# An antibody Fv against an acylphosphatase

The starting design was an antibody Fv modelled against an acylphosphatase from a Vulcanimicrobiota bacterium. Every structure here was computed, and every verdict on binding came from a predicted interface rather than a measurement.

Target (possibly one domain of the protein): MRERRNVRIRGGVQGVFFRATVRRIASRYDVHGFVRNVGTDVVEIEAEGAAEVVNAFIADVLAHPPPGARIDDLRSEAVAVLRETGFCVKADLRMRAGE

Starting design: VH: QVQLVQSGAEVKKPGSSVKVSCKASGGISYFRTAGWVRQAPGQGLEWVGSVDPDDGKTNYARKFQGRVTITADKSSNIAYMELTSLRFEDTAVYYCARLLRTLYDFNSDRHAYIIMVWGQGTTVTVSS VL: QSALTQPPSASGSPGQSVTISCTGTYNNPEYGDFISWYQQHAGKVPKLMIFEATLRPSGVPDRFSGSKSGNTASLTVSGLQAEDEADYYCSSPLDPDNPIVFGGGTKLTVL

Computed backbone of the complex, before any changes:
């Protein structure tokens, strides 16, 4: 079954090659989507593929952060499938004022 | 890989206190929030509490409020649990843990703890 | 008593599938999305098997799967092997002040 998940990881995750690490890990899986920085302390990943492949990819990211990274908080949720192809680094997303 | 190494076994008398330490090693603490779980002989897992080393905010299970103090020293990567007014029922293995919080959003009061890393356990025996 | 109810025991023969239930007071359905499962062999430290109801950490065999329906979460062990004999604990939040509580545990016996 095809699934897409949105994952947000908060901590000391920016400026430590986290996005590059996520993209490298993604190359070992049949997953599509993106990784990007959000605000000053969040990395956002969307990953789409077979449910078990998406699960394994997310678990691999959490198990193998780059040196210097610190993972404090996780938010994960299923989101609508987009049938996206490829896995890329997206431009940073600034948090809305007041959030 | 992060490893959690706990202080050695303790034998204590009723009414005394115990302080168990837990050092994170491996250079980098992936999961900074420190937690404690205990397991009495032949019994299940029981949540004790946690501390966030950044702001010192604690979460203590109701059963232990007033008797437990959980602290962390961010600079040394050591967390501590102190349990006072010990009773025979406090005989257990005490596990330290590093936690991942999962949230509806990062400003929500609603969250869950996932225990990502466990220490080897510290046996505390309360006997007269 | 625990707010999460597990059967005290479960059993199966090698190669079978066994399902362990965890029934909670999930008056808020979102808390059921945060169910975790831990395996503990006798005399050993616990190990995370499943988190967020269905996610399996790296290194956990794919014969372990998690699911949720209503206020009941399930851990299914397919292709049962002798080394799967252990105690299994579920955990979930209950409310903002209780971000983790454990079920009473299930002893899984491989016959």
């Amino acid at each position: 079954m095809r699934e897409r998940r949105n994952v947000r990881i908060r901590g000391g995750v920016q400026g430590v090659f986290f996005r590059a690490t996520v993209r490298r890990i993604a190359s070992r899986y049949d997953v599509h989507g993106f990784v990007r920085n959000v605000g000053t302390d969040v990395v956002e990943i969307e990953a789409e593929g077979a449910a078990e492949v998406v699960n394994a990819f997310i678990a691999d990211v959490l198990a193998h952060p780059p040196p210097g990274a610190r993972i404090d908080d996780l938010r994960s949720e299923a989101v609508a499938v987009l049938r996206e192809t490829g896995f890329c680094v997206k431009a940073d997303l600034r948090m809305r004022a007041g959030e | 890989q992060v490893q959690l190494v706990q202080s050695g076994a303790e034998v204590k008398k009723p009414g005394s206190s115990v302080k168990v330490s837990c050092k994170a090693s491996g250079g980098i603490s992936y999961f900074r929030t420190a937690g404690w779980v205990r397991q009495a002989p032949g019994q299940g897992l029981e949540w004790v509490g946690s501390v966030d080393p950044d702001d010192g905010k604690t979460n203590y299970a109701r059963k232990f409020q007033g008797r437990v103090t959980i602290t962390a020293d961010k600079s040394s990567n050591i967390a501590y649990m102190e349990l006072t007014s010990l009773r025979f029922e406090d005989t257990a293995v005490y596990y330290c843990a590093r936690l991942l919080r999962t949230l509806y959003d990062f400003n929500s009061d609603r969250h869950a703890y996932i225990i990502m890393v466990w220490g080897q356990g510290t046996t505390v025996t309360v006997s007269s | 008593q625990s707010a999460l109810t597990q059967p005290p025991s479960a059993s199966g023969s090698p190669g079978q599938s066994v399902t362990i239930s965890c029934t909670g007071t999930y008056n808020n359905p979102e808390y059921g999305d945060f169910i975790s499962w831990y395996q503990q062999h006798a005399g050993k430290v616990p190990k995370l098997m499943i988190f967020e109801a269905t996610l399996r950490p790296s290194g956990v065999p794919d014969r372990f799967s998690g699911s949720k329906s209503g206020n009941t979460a399930s851990l299914t062990v397919s292709g049962l092997q002798a080394e799967d004999e252990a105690d299994y604990y579920c955990s979930s939040p209950l409310d903002p002040d209780n971000p983790i509580v454990f079920g009473g545990g299930t002893k899984l016996t491989v016959l």

Residues are numbered sequentially along each chain, not by an antibody scheme. The Fv's residues are labelled heavy or light.

Heavy CDR-H3 lay along the target strand running from Arg70 to Ser76, where heavy Arg101 and Leu103 made backbone hydrogen bonds. Heavy Phe106 reached across to target Arg8, Arg10 and Val42. In CDR-H1, heavy Tyr30 rested on target Pro65 and heavy Arg32 formed a salt bridge with target Asp72. The light chain met the target helix bearing Asn55 and Leu62.

Each mutant was built from and compared with the incumbent, the best design up to that point.

## CDR-H3 along the target strand

With heavy L100K, the complex was predicted to form far less readily. Heavy Leu100 had nestled against target Asp73 and Leu74, whereas the lysine mutant could not be placed reliably. A nearby aspartate might seem to invite a positive charge, but losing a hydrophobic partner for target Leu74 probably mattered more.

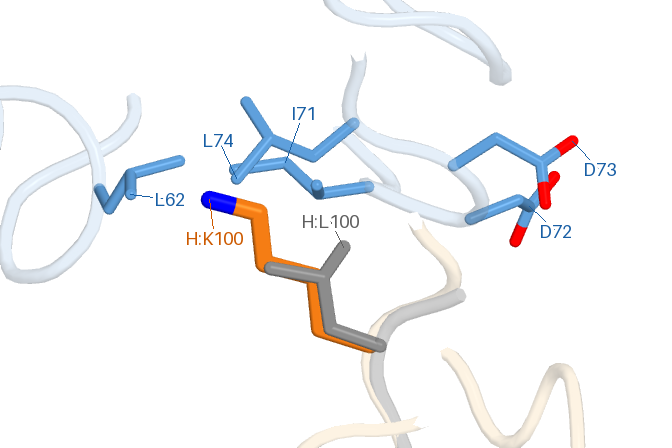
Heavy L100K laid onto the earlier design's pose near target Asp73 and Leu74, with the old side chain gray, the new one orange and target residues blue. The close-ups each come from a single predicted structure, whose polar contacts are dashed; the text goes by what most predictions agree on, which may be fewer bonds.

Heavy L103I was an affinity-reducing change in the prediction. Heavy Leu103 had lain against target Asp73 while its backbone bonded to target Leu74, and the mutant gave no dependable pose. Isoleucine is equally greasy but branches closer to the backbone, so shape may have been the difficulty.

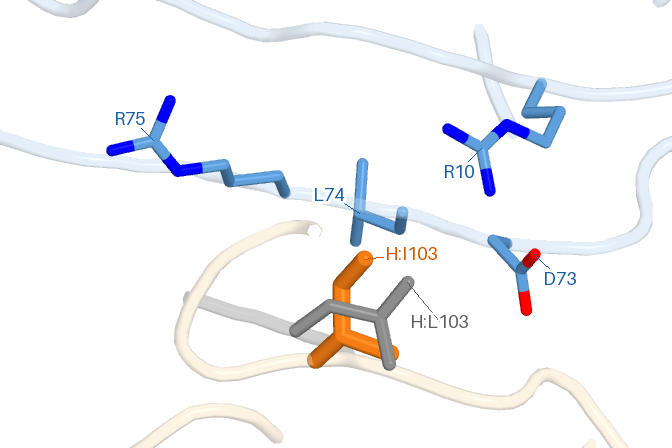
Heavy L103I beside target Arg10, Asp73, Leu74 and Arg75.

## Where CDR-L2 and CDR-H3 meet the target

The light P57A mutant was a better predicted binder than the incumbent, and took its place. Both proline and alanine only grazed target Ala59, but the neighbours gained contacts: light Arg56 made a backbone hydrogen bond to target Asn55, and light Ser58 settled against target Ala59. Removing the rigid proline ring plausibly let the loop fit the helix more closely.

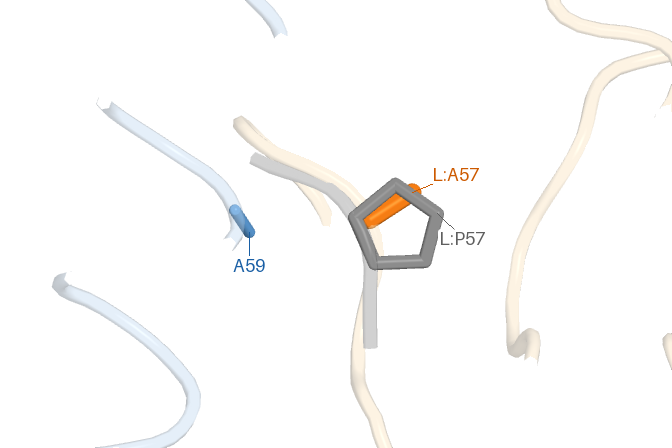
Light P57A next to target Ala59.

Relative to this incumbent, heavy L100R greatly weakened the modelled association. As with lysine, the leucine's contacts with target Asp73 and Leu74 gave way to an uncertain pose. Both results suggested that a long, charged side chain was a poor stand-in for leucine here.

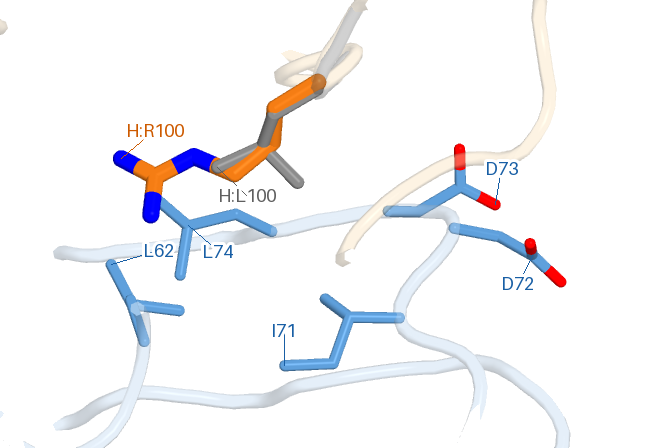
Heavy L100R laid onto the earlier design's pose, with target Leu62, Ile71, Asp72, Asp73 and Leu74.

With heavy D105E + light L55G, the complex was expected to form far more readily, and both substitutions were carried forward. Heavy Glu105 merely brushed target Arg75, as the aspartate had, and light Gly55 gave up most of the leucine's contact with target Asn55. Elsewhere, heavy Tyr30 reached target Ala69 and heavy Asp54 neared the like-charged target Asp72, while heavy Arg32 and Phe106 lost their packing against target Asp72 and Asp73, respectively. These shifts did not explain so large a gain, and neither substitution could be credited alone.

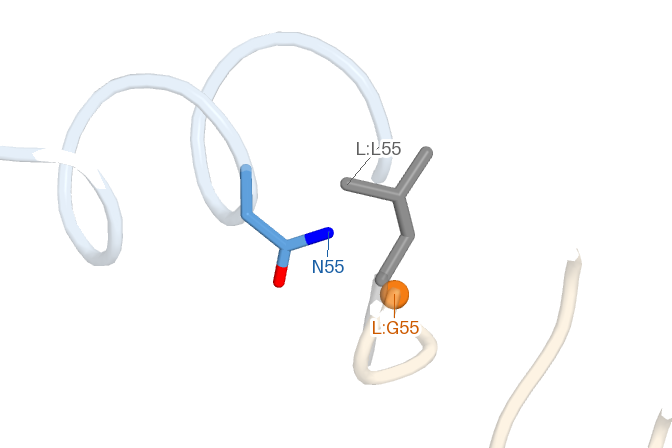
Light L55G next to target Asn55.

## The middle of CDR-H3

Heavy T102L + L103Y sharply reduced predicted affinity. Heavy Leu102 leaned on target Leu74 as the threonine had, and heavy Tyr103 kept the leucine's contacts with target Asp73 and Leu74. Farther along the loop, however, heavy Tyr104 lost its backbone hydrogen bond to target Arg75, and heavy Phe106 left target Val42. The added bulk may have displaced that stretch.

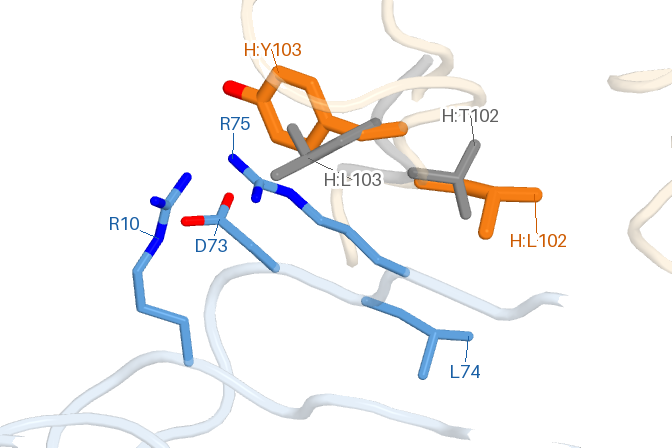
Heavy T102L + L103Y with target Arg10, Asp73, Leu74 and Arg75.

The single mutant heavy L103Y was a far worse predicted binder than the incumbent. The tyrosine again preserved the local contacts, and the bond from heavy Tyr104 to target Arg75 again disappeared, as did the contact of heavy Tyr30 with target Ala69. Heavy Arg32 gained packing and a salt bridge with target Asp72, and heavy Phe106 returned to target Asp73, evidently without compensating. The tyrosine alone was thus enough for a large setback, leaving the effect of heavy T102L unknown.

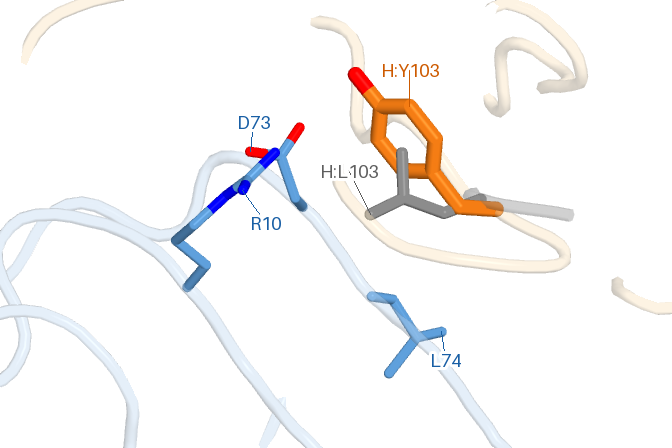
Heavy L103Y with target Arg10, Asp73 and Leu74.

Heavy L103Y + F106L greatly weakened the computed association. Heavy Phe106 had spread over target Arg8, Arg10, Val42 and Arg75, but this mutant yielded no trustworthy pose. Leucine lacks the flat face that suits arginine side chains, although the accompanying tyrosine could have accounted for the decline by itself.

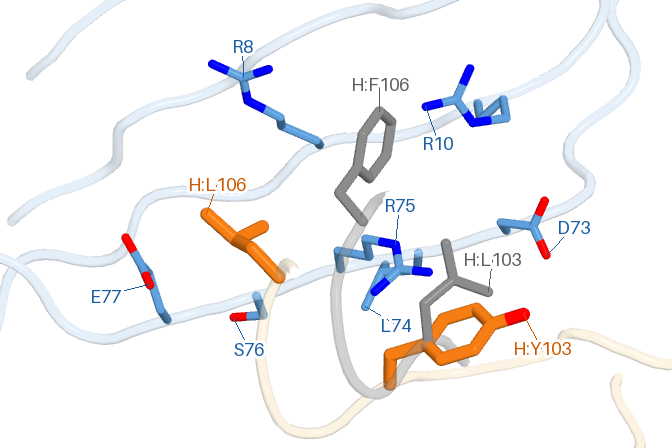
Heavy L103Y + F106L with target Arg8, Arg10 and the stretch from Asp73 to Glu77.

## CDR-H1 near the start of the strand

With heavy I28T + T33Y, the complex was predicted to form more readily, and this mutant became the incumbent. Neither original residue had made a lasting contact. Now heavy Thr28 skimmed target Gly68 and Ala69, and heavy Tyr33 lay against target Asp72. Heavy Arg32 gained a backbone hydrogen bond with target Ile71, plus packing and a salt bridge with target Asp72.

Heavy Asp54 also moved away from that aspartate, easing a likely repulsion. In exchange, heavy Tyr30 left target Ala69 and light Arg56 lost its bond to target Asn55. A closer fit around target Asp72 was a plausible source of the gain, though the substitutions were never tried separately.

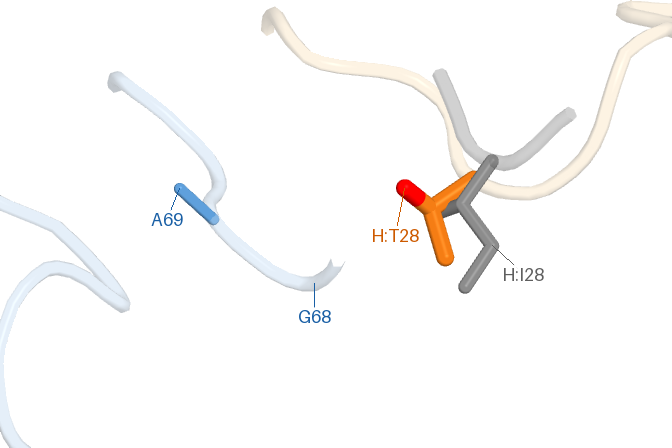
Heavy I28T near target Gly68 and Ala69.

## CDR-H3 over Asp73 and Arg75

On this background, heavy L103Y was an affinity-reducing change in the model. The tyrosine held the leucine's contacts, heavy Phe106 added packing against target Asp73 and Leu74, and heavy Asn107 hydrogen-bonded to target Arg10. The heavy Tyr104 bond survived this time, so its loss could not be the whole reason tyrosine fared poorly. Extra contacts did not guarantee a better prediction.

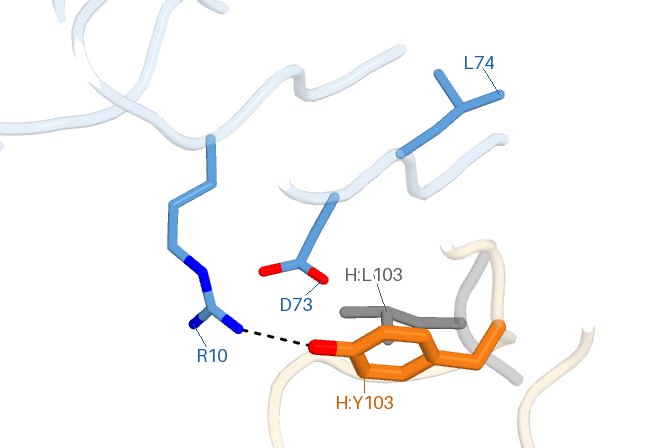
Heavy L103Y beside target Arg10, Asp73 and Leu74.

The heavy F106H mutant was a worse predicted binder than the incumbent. Phenylalanine had covered target Arg8, Arg10, Val42 and Arg75, while histidine made no consistent contact. Heavy Leu103 picked up target Arg75, but heavy Tyr104 lost its bond there, and heavy Glu105 approached the like-charged target Glu77. The smaller, more polar ring seemed ill suited to a patch of valine and arginines.

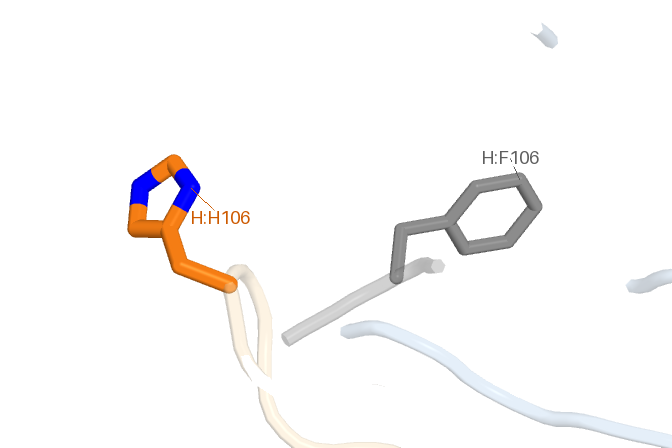
Heavy F106H, with the old binder laid onto the new pose and no target residue close enough to be drawn.

Relative to the incumbent, heavy L103Y + E105S weakened the predicted association. Heavy Tyr103 kept the leucine's contacts and also reached target Arg75. Heavy Ser105 made a backbone hydrogen bond to that arginine, which the glutamate had scarcely met. Whatever the serine contributed, it did not rescue the tyrosine.

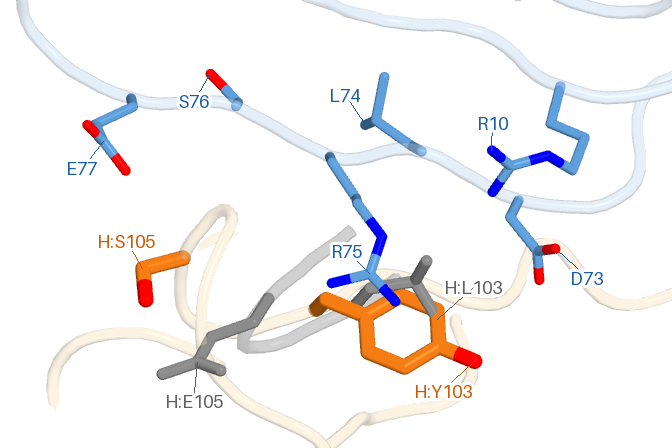
Heavy L103Y + E105S with target Arg10 and the stretch from Asp73 to Glu77.

With heavy L103K, the complex was expected to form less readily. Lysine retained the packing against target Asp73 and the backbone bond to target Leu74, and heavy Phe106 gained contact with both. However, the new positive charge sat near target Arg10 and formed no salt bridge with the aspartate. Repulsion may have contributed, but the uncharged replacements had also lost, which pointed to a broader preference for leucine's shape.

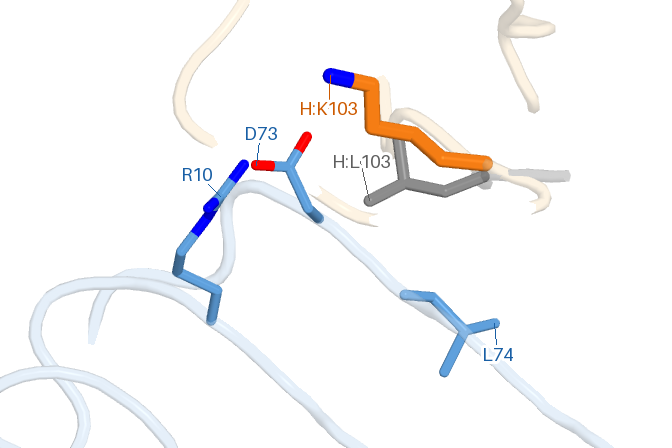
Heavy L103K with target Arg10, Asp73 and Leu74.

## The CDR-L2 rim and the CDR-H3 backbone pairing

Light T54R was roughly affinity-neutral in the prediction, and was not kept. The threonine had only glanced off target Asn55, and the arginine made similarly faint contact with target Glu3 and Asn55. Opposite charges at an exposed rim probably offer little unless they actually pair.

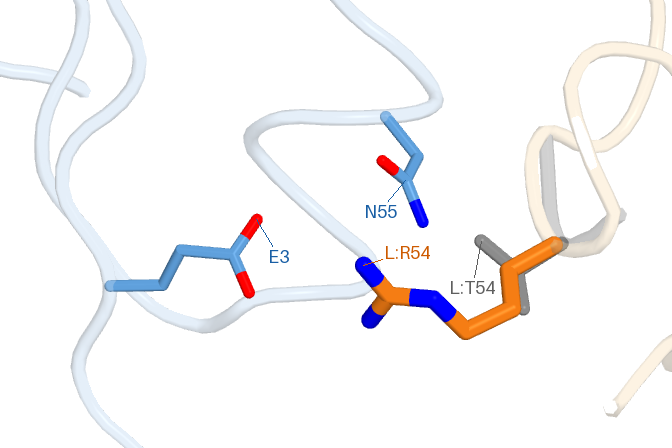
Light T54R near target Glu3 and Asn55.

The heavy R101K mutant was a worse predicted binder than the incumbent. Lysine kept the backbone bonds to target Asp72 and Leu74 and avoided the arginine's closeness to target Arg10, but it lost the salt bridge with target Asp73. A new hydrogen bond from heavy Tyr33 to that aspartate did not make up the difference. Arginine's longer reach and forked tip apparently mattered beyond its charge.

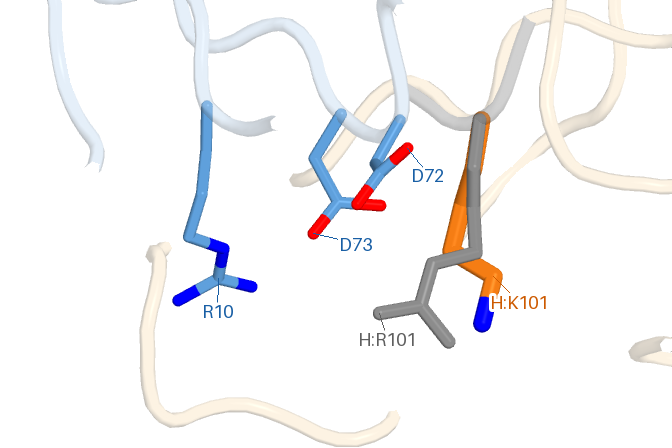
Heavy R101K with target Arg10, Asp72 and Asp73.

## What the target wants from a binder

The best design carried heavy I28T + T33Y + D105E and light L55G + P57A. It was predicted to bind far better than the starting design, with a confidently modelled interface.

Final design: VH: QVQLVQSGAEVKKPGSSVKVSCKASGGTSYFRYAGWVRQAPGQGLEWVGSVDPDDGKTNYARKFQGRVTITADKSSNIAYMELTSLRFEDTAVYYCARLLRTLYEFNSDRHAYIIMVWGQGTTVTVSS VL: QSALTQPPSASGSPGQSVTISCTGTYNNPEYGDFISWYQQHAGKVPKLMIFEATGRASGVPDRFSGSKSGNTASLTVSGLQAEDEADYYCSSPLDPDNPIVFGGGTKLTVL

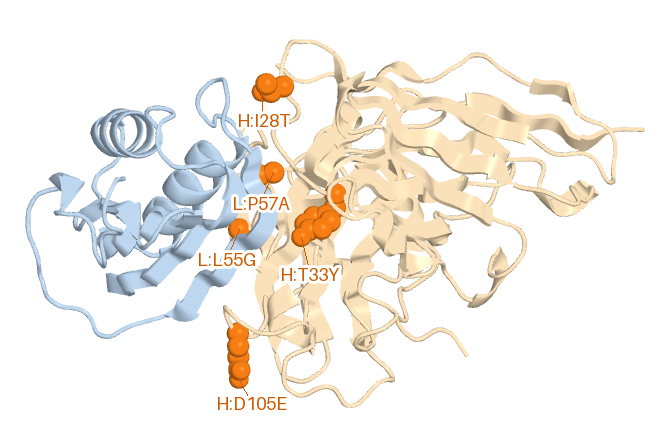
The whole final complex, with the target pale blue, the binder pale orange and the side chains that differ from the start as orange spheres.

The predictions favored a binder that gripped the target strand through backbone hydrogen bonds, from heavy Tyr30 and Arg32 to target Ile71, and from heavy Arg101, Leu103 and Tyr104 to target Asp72, Leu74 and Arg75. On that framework they favored hydrophobic heavy Leu100 against target Leu62 and Leu74, heavy Arg101 paired with target Asp73, and leucine at heavy 103. Heavy Phe106 supplied a nonpolar ring for the arginines around target Val42.

Around the edges, the favored design placed heavy Arg32 and Tyr33 against target Asp72, paired heavy Asp54 with target Arg70, and had small residues at light 55 and 57. Of its substitutions, only light P57A was shown to help the prediction on its own.

The predictions disfavored positive charge at heavy 100, lysine at heavy 101, isoleucine, tyrosine or lysine at heavy 103, and histidine at heavy 106. In this stretch of CDR-H3, even conservative swaps were best avoided.